# Mutating a minibinder against the ribonuclease P protein component

The target is the ribonuclease P protein component from Betaproteobacteria.

Target sequence: MNSARISELLKTRPKTSLYWGLYSVGAQEGAKPDLGIAVAKKLAKRAVDRNRLKRMIRAMIWTAQATTLNSDVVVKLKKPVGRNTRGRLRKKEKELLRSQIQGLI

Starting binder sequence: SLLREKVEKEAKKPFSEKEILRAARNVVDSAGDFEGLIKGADSRDEYDEYVENYELNLIMIKSLARQLPGDKKIKKSADYMERKHKKYKAQ

Backbone model:
């Protein structure tokens, strides 16, 4: 998803949890539903952790987009990860973050 | 709270031919992505999650194949995905 489309979706009203904003708008006719992921470096400082979160988000949103939701989606991280673990994303925190996204879709 | 319940309900809905062709394309693409994630899974928990997502796509494509039974491409995709899912579940 290009940056202009991401900016457009970010102007809509999201579904939110403590850590996530989920922005959606109907997919364009004839187009495959698109996914944008905003995991800012200031909120997840390690590249390996940003990639882990992005893989998790893709897995969850792609299934929803393919099956029940014909929508363009942006998922945005709202709060820092690893606050108690020196900026490192641990398994327990990742599962909390997963459960919050699942509750929004 | 599970996406599975939503998918099972959606798969029972009647779809037009246009909707079937669009959804089949999206489902096949999604399933292919999950095959890659399954190969690269770092833990049993991740593996099981990706296989569950693969099954959700399978539920949908089987419904689409039933609703457009003359489409050989959708039928072949559904059969392929069912074989792959059985393999993944057996591991």
């Amino acid at each position: 998803m290009n940056s202009a489309r991401i900016s457009e979706l970010l102007k809509t009203r999201p579904k939110t949890s403590l850590y996530w904003g989920l922005y959606s708008v109907g997919a364009q006719e004839g187009a495959k539903p698109d996914l944008g992921i905003a995991v800012a470096k200031k909120l997840a400082k390690r590249a390996v952790d940003r990639n882990r979160l992005k893989r998790m988000i893709r897995a969850m949103i792609w299934t929803a987009q393919a099956t029940t939701l014909n929508s363009d989606v942006v998922v945005k991280l709202k709060k820092p990860v690893g606050r108690n673990t020196r900026g490192r994303l641990r398994k327990k925190e990742k599962e909390l973050l997963r459960s919050q996204i699942q509750g929004l879709i | 709270s599970l996406l599975r319940e939503k998918v099972e309900k959606e798969a029972k809905k009647p779809f037009s031919e246009k909707e079937i062709l669009r959804a089949a394309r999206n489902v096949v693409d999604s399933a292919g992505d999950f095959e890659g994630l399954i190969k690269g899974a770092d833990s049993r928990d991740e593996y099981d999650e990706y296989v569950e997502n693969y099954e959700l796509n399978l539920i949908m494509i089987k419904s689409l194949a039933r609703q457009l039974p003359g489409d050989k491409k959708i039928k072949k995709s559904a059969d392929y995905m069912e074989r792959k899912h059985k393999k993944y579940k057996a591991q």

Every structure and outcome here comes from prediction, and none has been measured.

## Round 1: F34L and L56R

Together, F34L and L56R make predicted binding much weaker. In the starting binder, Phe34 rests against the target's Ala59 and Thr63, and Leu56 also covers Thr63. The variant has no reliable placement on the target. A charge in this largely nonpolar contact is a plausible cause, but the two mutations cannot be separated here, and neither is kept.

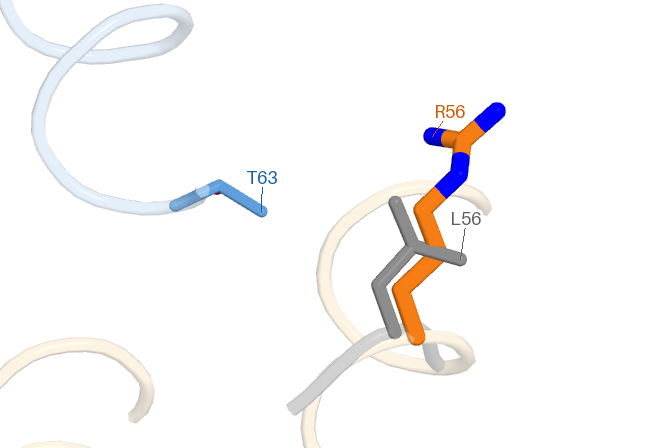
L56R near target Thr63, with the variant laid onto the earlier pose, the old side chain gray, the new one orange and target residues blue. Each close-up shows one of several predicted models, with close polar atoms joined by dashes; only those that persist from model to model count as bonds in the text.

## Round 2: K18R

K18R is disfavored by the calculation and is dropped. Lys18, on binder helix 2, forms a salt bridge with target Glu29. Arginine keeps the positive charge, yet the binder's position becomes uncertain, and the contacts do not explain why.

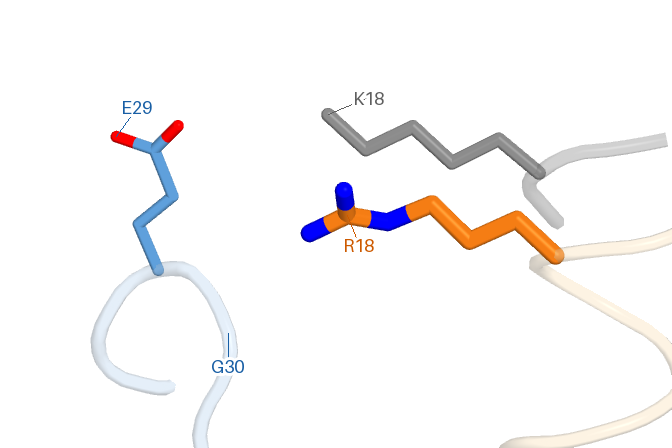
K18R beside target Glu29 and Gly30.

## Round 3: V27L

With V27L, the modelled interaction gets weaker, so valine stays. Val27 on binder helix 2 sits against target Ala66, while the leucine variant gives no trustworthy complex. Alanine lets a neighboring helix come very close, which may leave too little room for the longer leucine.

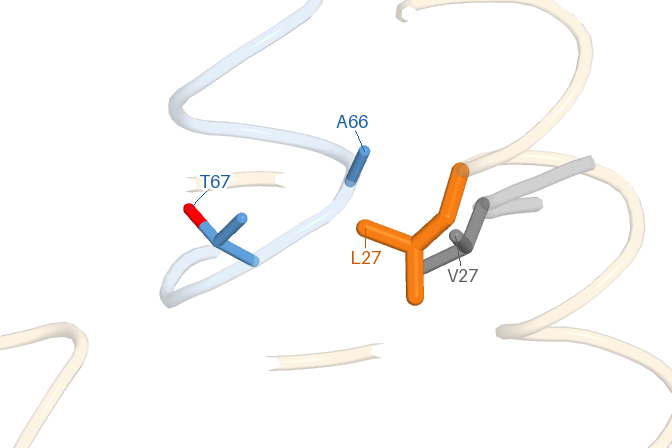
V27L with target Ala66 and Thr67.

## Round 4: M60R

The calculation strongly disfavors M60R, and it is discarded. Met60 on binder helix 3 lies against target Thr67, where its flexible, nonpolar chain can fit around the threonine. With arginine, no dependable binding mode emerges, perhaps because its charge would be partly buried without a partner.

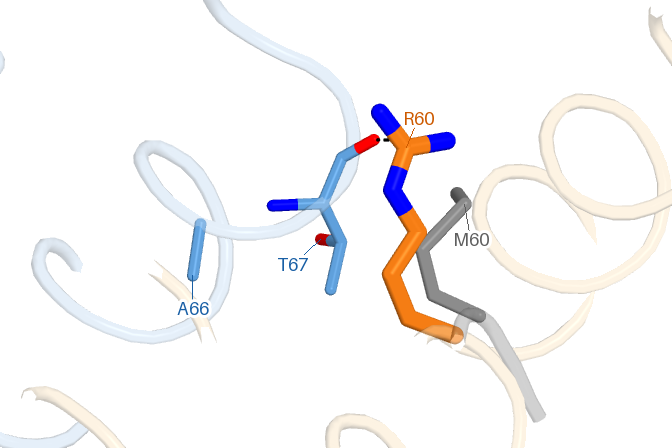
M60R next to target Ala66 and Thr67.

## Round 5: N26Y

N26Y gives much weaker predicted binding and is not kept. Asn26 on binder helix 2 touches target Ala66, and the tyrosine variant cannot be placed with confidence. A rigid aromatic ring probably needs more space than this close approach allows.

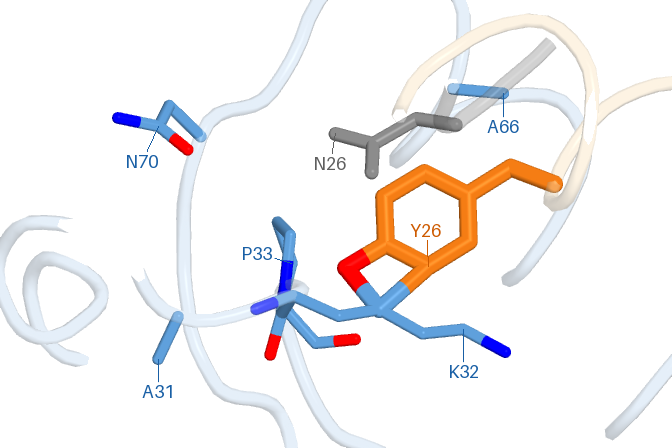
N26Y among target Ala31, Lys32, Pro33, Ala66 and Asn70.

## Round 6: N53I

After N53I, the modelled interaction gets far weaker, so asparagine remains. Asn53 on binder helix 3 hydrogen-bonds to target Thr63. Isoleucine's side chain cannot make that bond and also branches close to the backbone. Either feature could matter, but the variant's pose is too uncertain to tell.

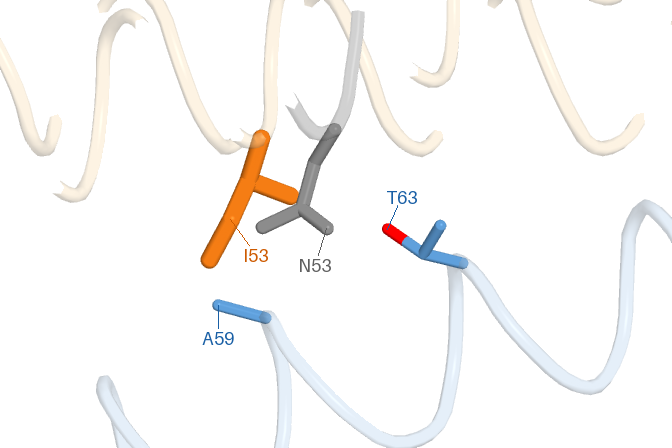
N53I facing target Ala59 and Thr63.

## Round 7: L56F

L56F weakens predicted binding and is set aside. Leu56 on binder helix 3 contacts target Thr63, and phenylalanine does too. Since the contact survives, the difference may be one of shape, with a broad, flat ring fitting the threonine less well than leucine does.

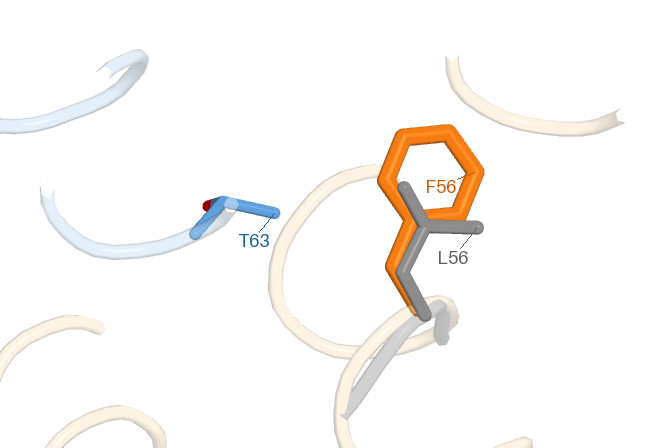
L56F against target Thr63.

## Round 8: R25F

R25F is disfavored by the calculation, leaving the starting binder as the best design so far. Arg25 on binder helix 2 only grazes target Gly30, and the variant finds no convincing pose. So faint a contact explains little, though phenylalanine may be a poor trade where there is little to bury it against.

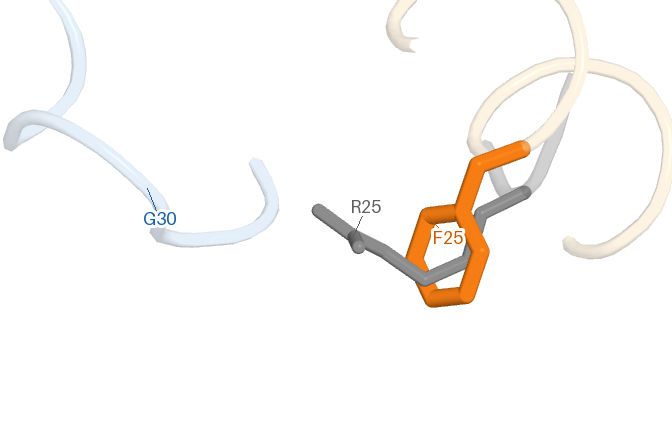
R25F near target Gly30.

## Round 9: V7I

The modelled interaction gets weaker with V7I, which is dropped. Val7 on binder helix 1 touches both Thr67 and Thr68 of the target, whereas isoleucine retains only Thr67. The extra carbon seems to shift how the side chain sits instead of adding useful packing.

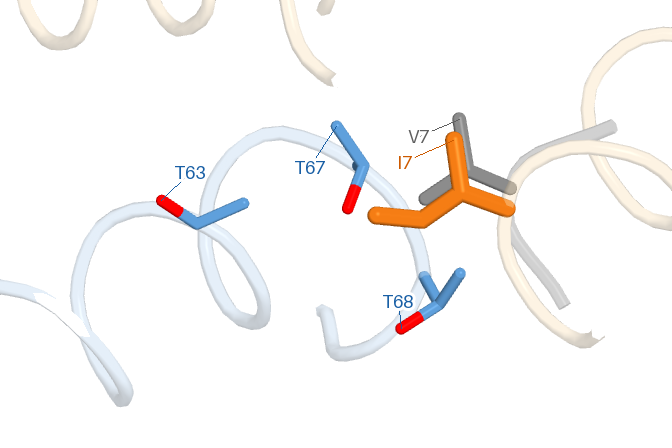
V7I with target Thr63, Thr67 and Thr68.

## Round 10: K6W

Predicted binding is far weaker with K6W, so lysine stays. Lys6 on binder helix 1 lies along the target's last residue, Ile105, and hydrogen-bonds to its backbone. The tryptophan variant has no well-defined complex. Lysine's flexible stem and charged tip probably combine packing and bonding in a way that a stiff indole cannot.

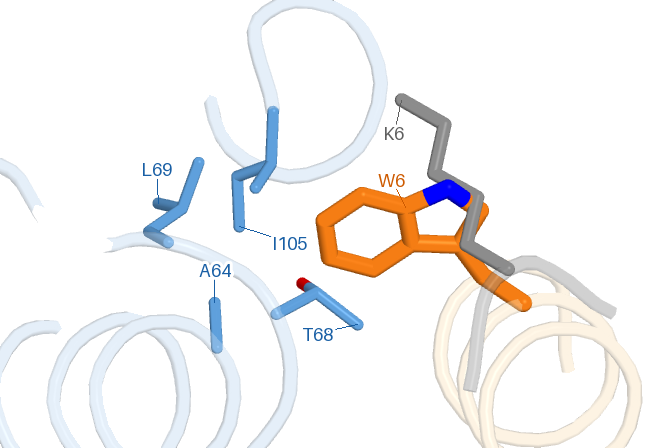
K6W among target Ala64, Thr68, Leu69 and Ile105.

## Round 11: D29S

D29S leaves predicted binding about the same and is not carried forward. Asp29 on binder helix 2 forms a salt bridge with target Lys32. Serine instead hydrogen-bonds to that lysine and rests against it, while binder Asp33 picks up the salt bridge. This handover to an acid one helical turn away may be why so little changes.

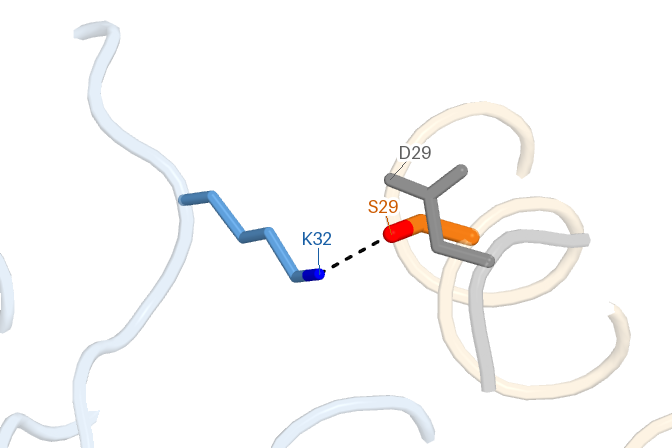
D29S beside target Lys32.

## Round 12: N26W

N26W is heavily disfavored by the calculation and is discarded. Binder Asn26 fits against target Ala66, but with tryptophan the placement of the binder is unreliable. Tyrosine behaves the same way in round 5, which supports the inference that large aromatics do not fit here.

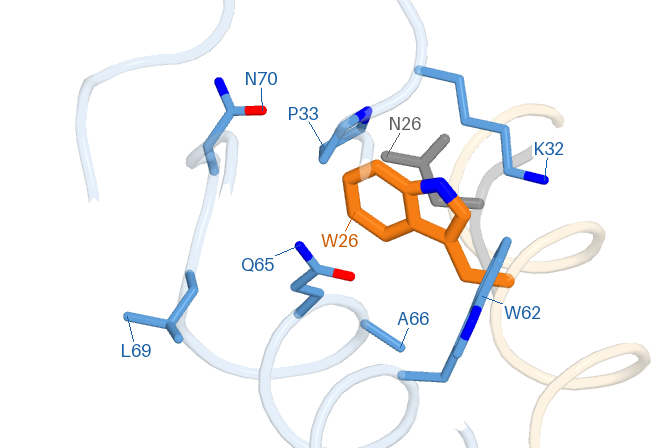
N26W with nearby target residues, including Lys32, Trp62, Ala66 and Asn70.

## Round 13: N57L

With N57L, the modelled interaction gets much stronger, and this variant becomes the best design so far. Position 57 on binder helix 3 only brushes target Thr63, Ala66 and Thr67, both before and after. Binder Asn53 even loses its hydrogen bond to Thr63, so the contacts do not account for the gain.

One possibility is that leucine is cheaper to shield from water than an amide among these nonpolar neighbors. It also forms helices more readily than asparagine and may steady helix 3.

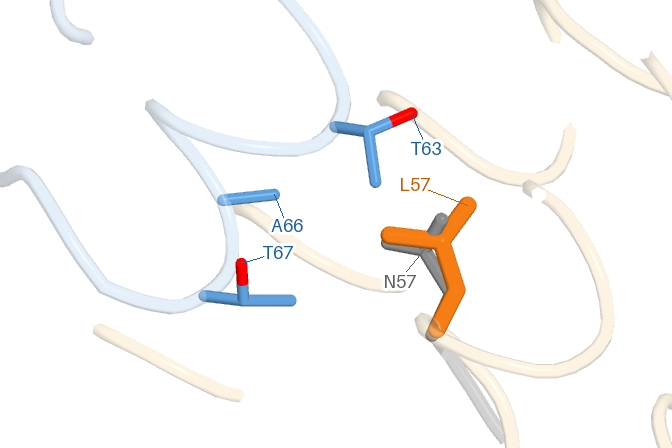
N57L facing target Thr63, Ala66 and Thr67.

## Round 14: S30A

S30A makes predicted binding much stronger and joins N57L in the best design so far. Ser30 on binder helix 2 lightly touches target Trp62, Thr63 and Ala66. Alanine keeps a light contact with Trp62 and Ala66, and the hydrogen bond from binder Asn53 to target Thr63 returns.

Removing the hydroxyl may spare the cost of burying a polar group and let the helices settle together. Alanine's preference for helices could also contribute.

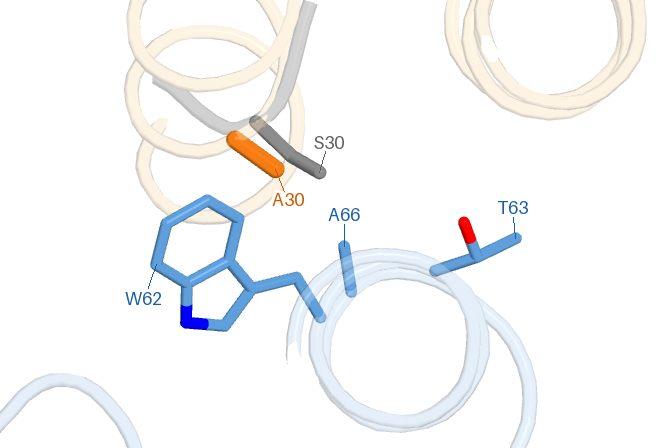
S30A with target Trp62, Thr63 and Ala66.

## Round 15: R22L

Relative to the best design so far, R22L is disfavored by the calculation, and arginine is retained. Arg22 on binder helix 2 lies against target Asn70 and hydrogen-bonds to it. Leucine contacts target Gly30 instead, while binder Asp29 gains a salt bridge to target Lys32. These apparently do not make up for losing the polar link to Asn70.

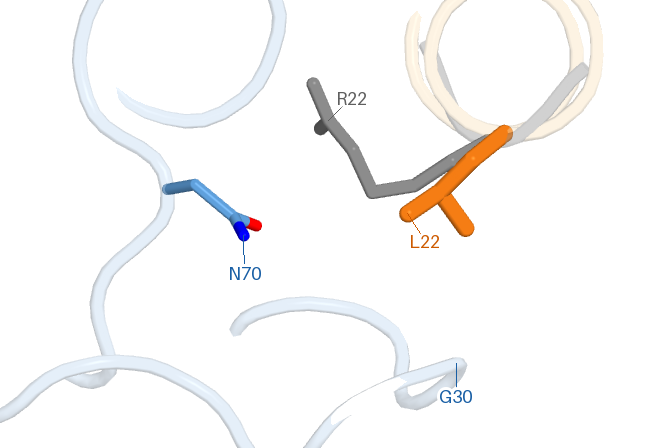
R22L with target Gly30 and Asn70.

## Round 16: D33R and F34L

The pair D33R and F34L is favored by the calculation, and both are carried forward. On binder helix 2, Arg33 lies against target Trp62 as Asp33 does before the change, and Leu34 keeps the contact of Phe34 with target Ala59. The new contacts are elsewhere: binder Asn26 meets target Ala66, binder Leu37 meets target Arg55, and binder Asp29 forms a salt bridge with target Lys32.

Arginine can stack favorably on a tryptophan ring, and the smaller leucine may let helix 2 sit closer, but neither mutation can be credited alone. That F34L is tolerated here hints that L56R causes the loss in round 1, although the backgrounds differ.

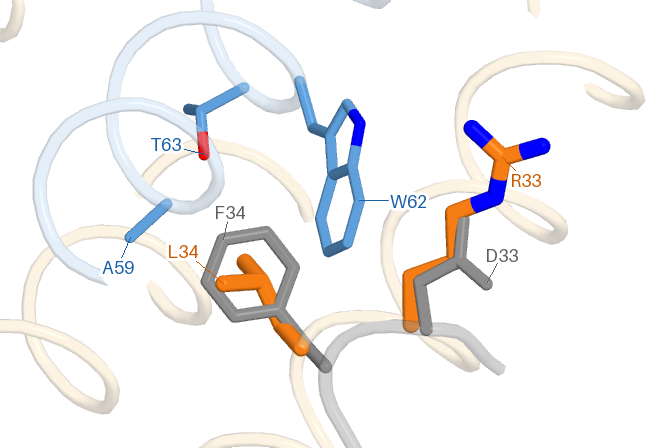
D33R and F34L with target Ala59, Trp62 and Thr63.

## Round 17: S1N

With S1N, the modelled interaction is essentially unchanged, and the mutation is not kept. Ser1, at the binder's N-terminus, scarcely reaches target Gln102, while asparagine hydrogen-bonds to it. A bond at a chain end probably adds little, because water competes for it and a mobile residue must be held still.

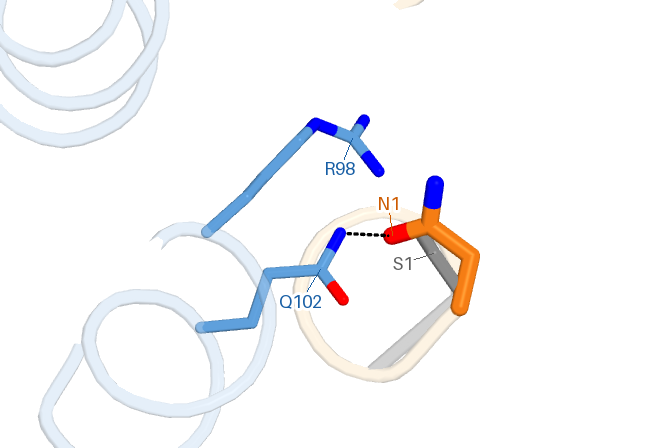
S1N near target Arg98 and Gln102.

## What this target wants from a binder

The best design overall is the round 16 variant, carrying S30A, D33R, F34L and N57L. Its predicted binding is far stronger than that of the starting binder, and its interface is modelled with confidence.

Final binder sequence: SLLREKVEKEAKKPFSEKEILRAARNVVDAAGRLEGLIKGADSRDEYDEYVENYELLLIMIKSLARQLPGDKKIKKSADYMERKHKKYKAQ

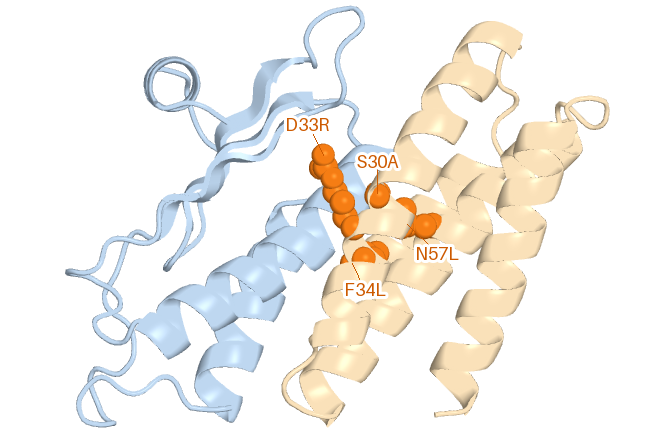
The whole final complex, with the target pale blue, the binder pale orange and the side chains that differ from the start as orange spheres.

The predictions favor a close-fitting, mostly nonpolar surface over the target helix that runs through Ala59 to Thr68. At its center, they prefer a small alanine at binder position 30 and a leucine at 57 to the polar residues they replace; in the final model these rest on target Trp62 and Thr63, respectively. Around them, binder Val27 meets target Ala66, binder Leu56 meets target Thr63, and binder Val7 and Met60 cover target Thr67. Binder Arg33 and Leu34 are favored as a pair, over target Trp62 and Ala59.

The predictions also favor keeping the hydrogen-bonding side chains of binder Lys6, Arg22 and Asn53, which reach the target's Ile105 backbone, Asn70 and Thr63. Position 29 accepts either aspartate or serine beside target Lys32. Binder Asp42, Asp45, Glu46 and Glu49 form modelled salt bridges with the target's basic patch of Arg55, Lys91, Lys94 and Arg98, though no round tests them.

What the predictions disfavor is added bulk at binder positions 7, 26, 27 and 56, arginine at 18, 60 and probably 56, and the hydrophobic replacements tried at 6, 22, 25 and 53.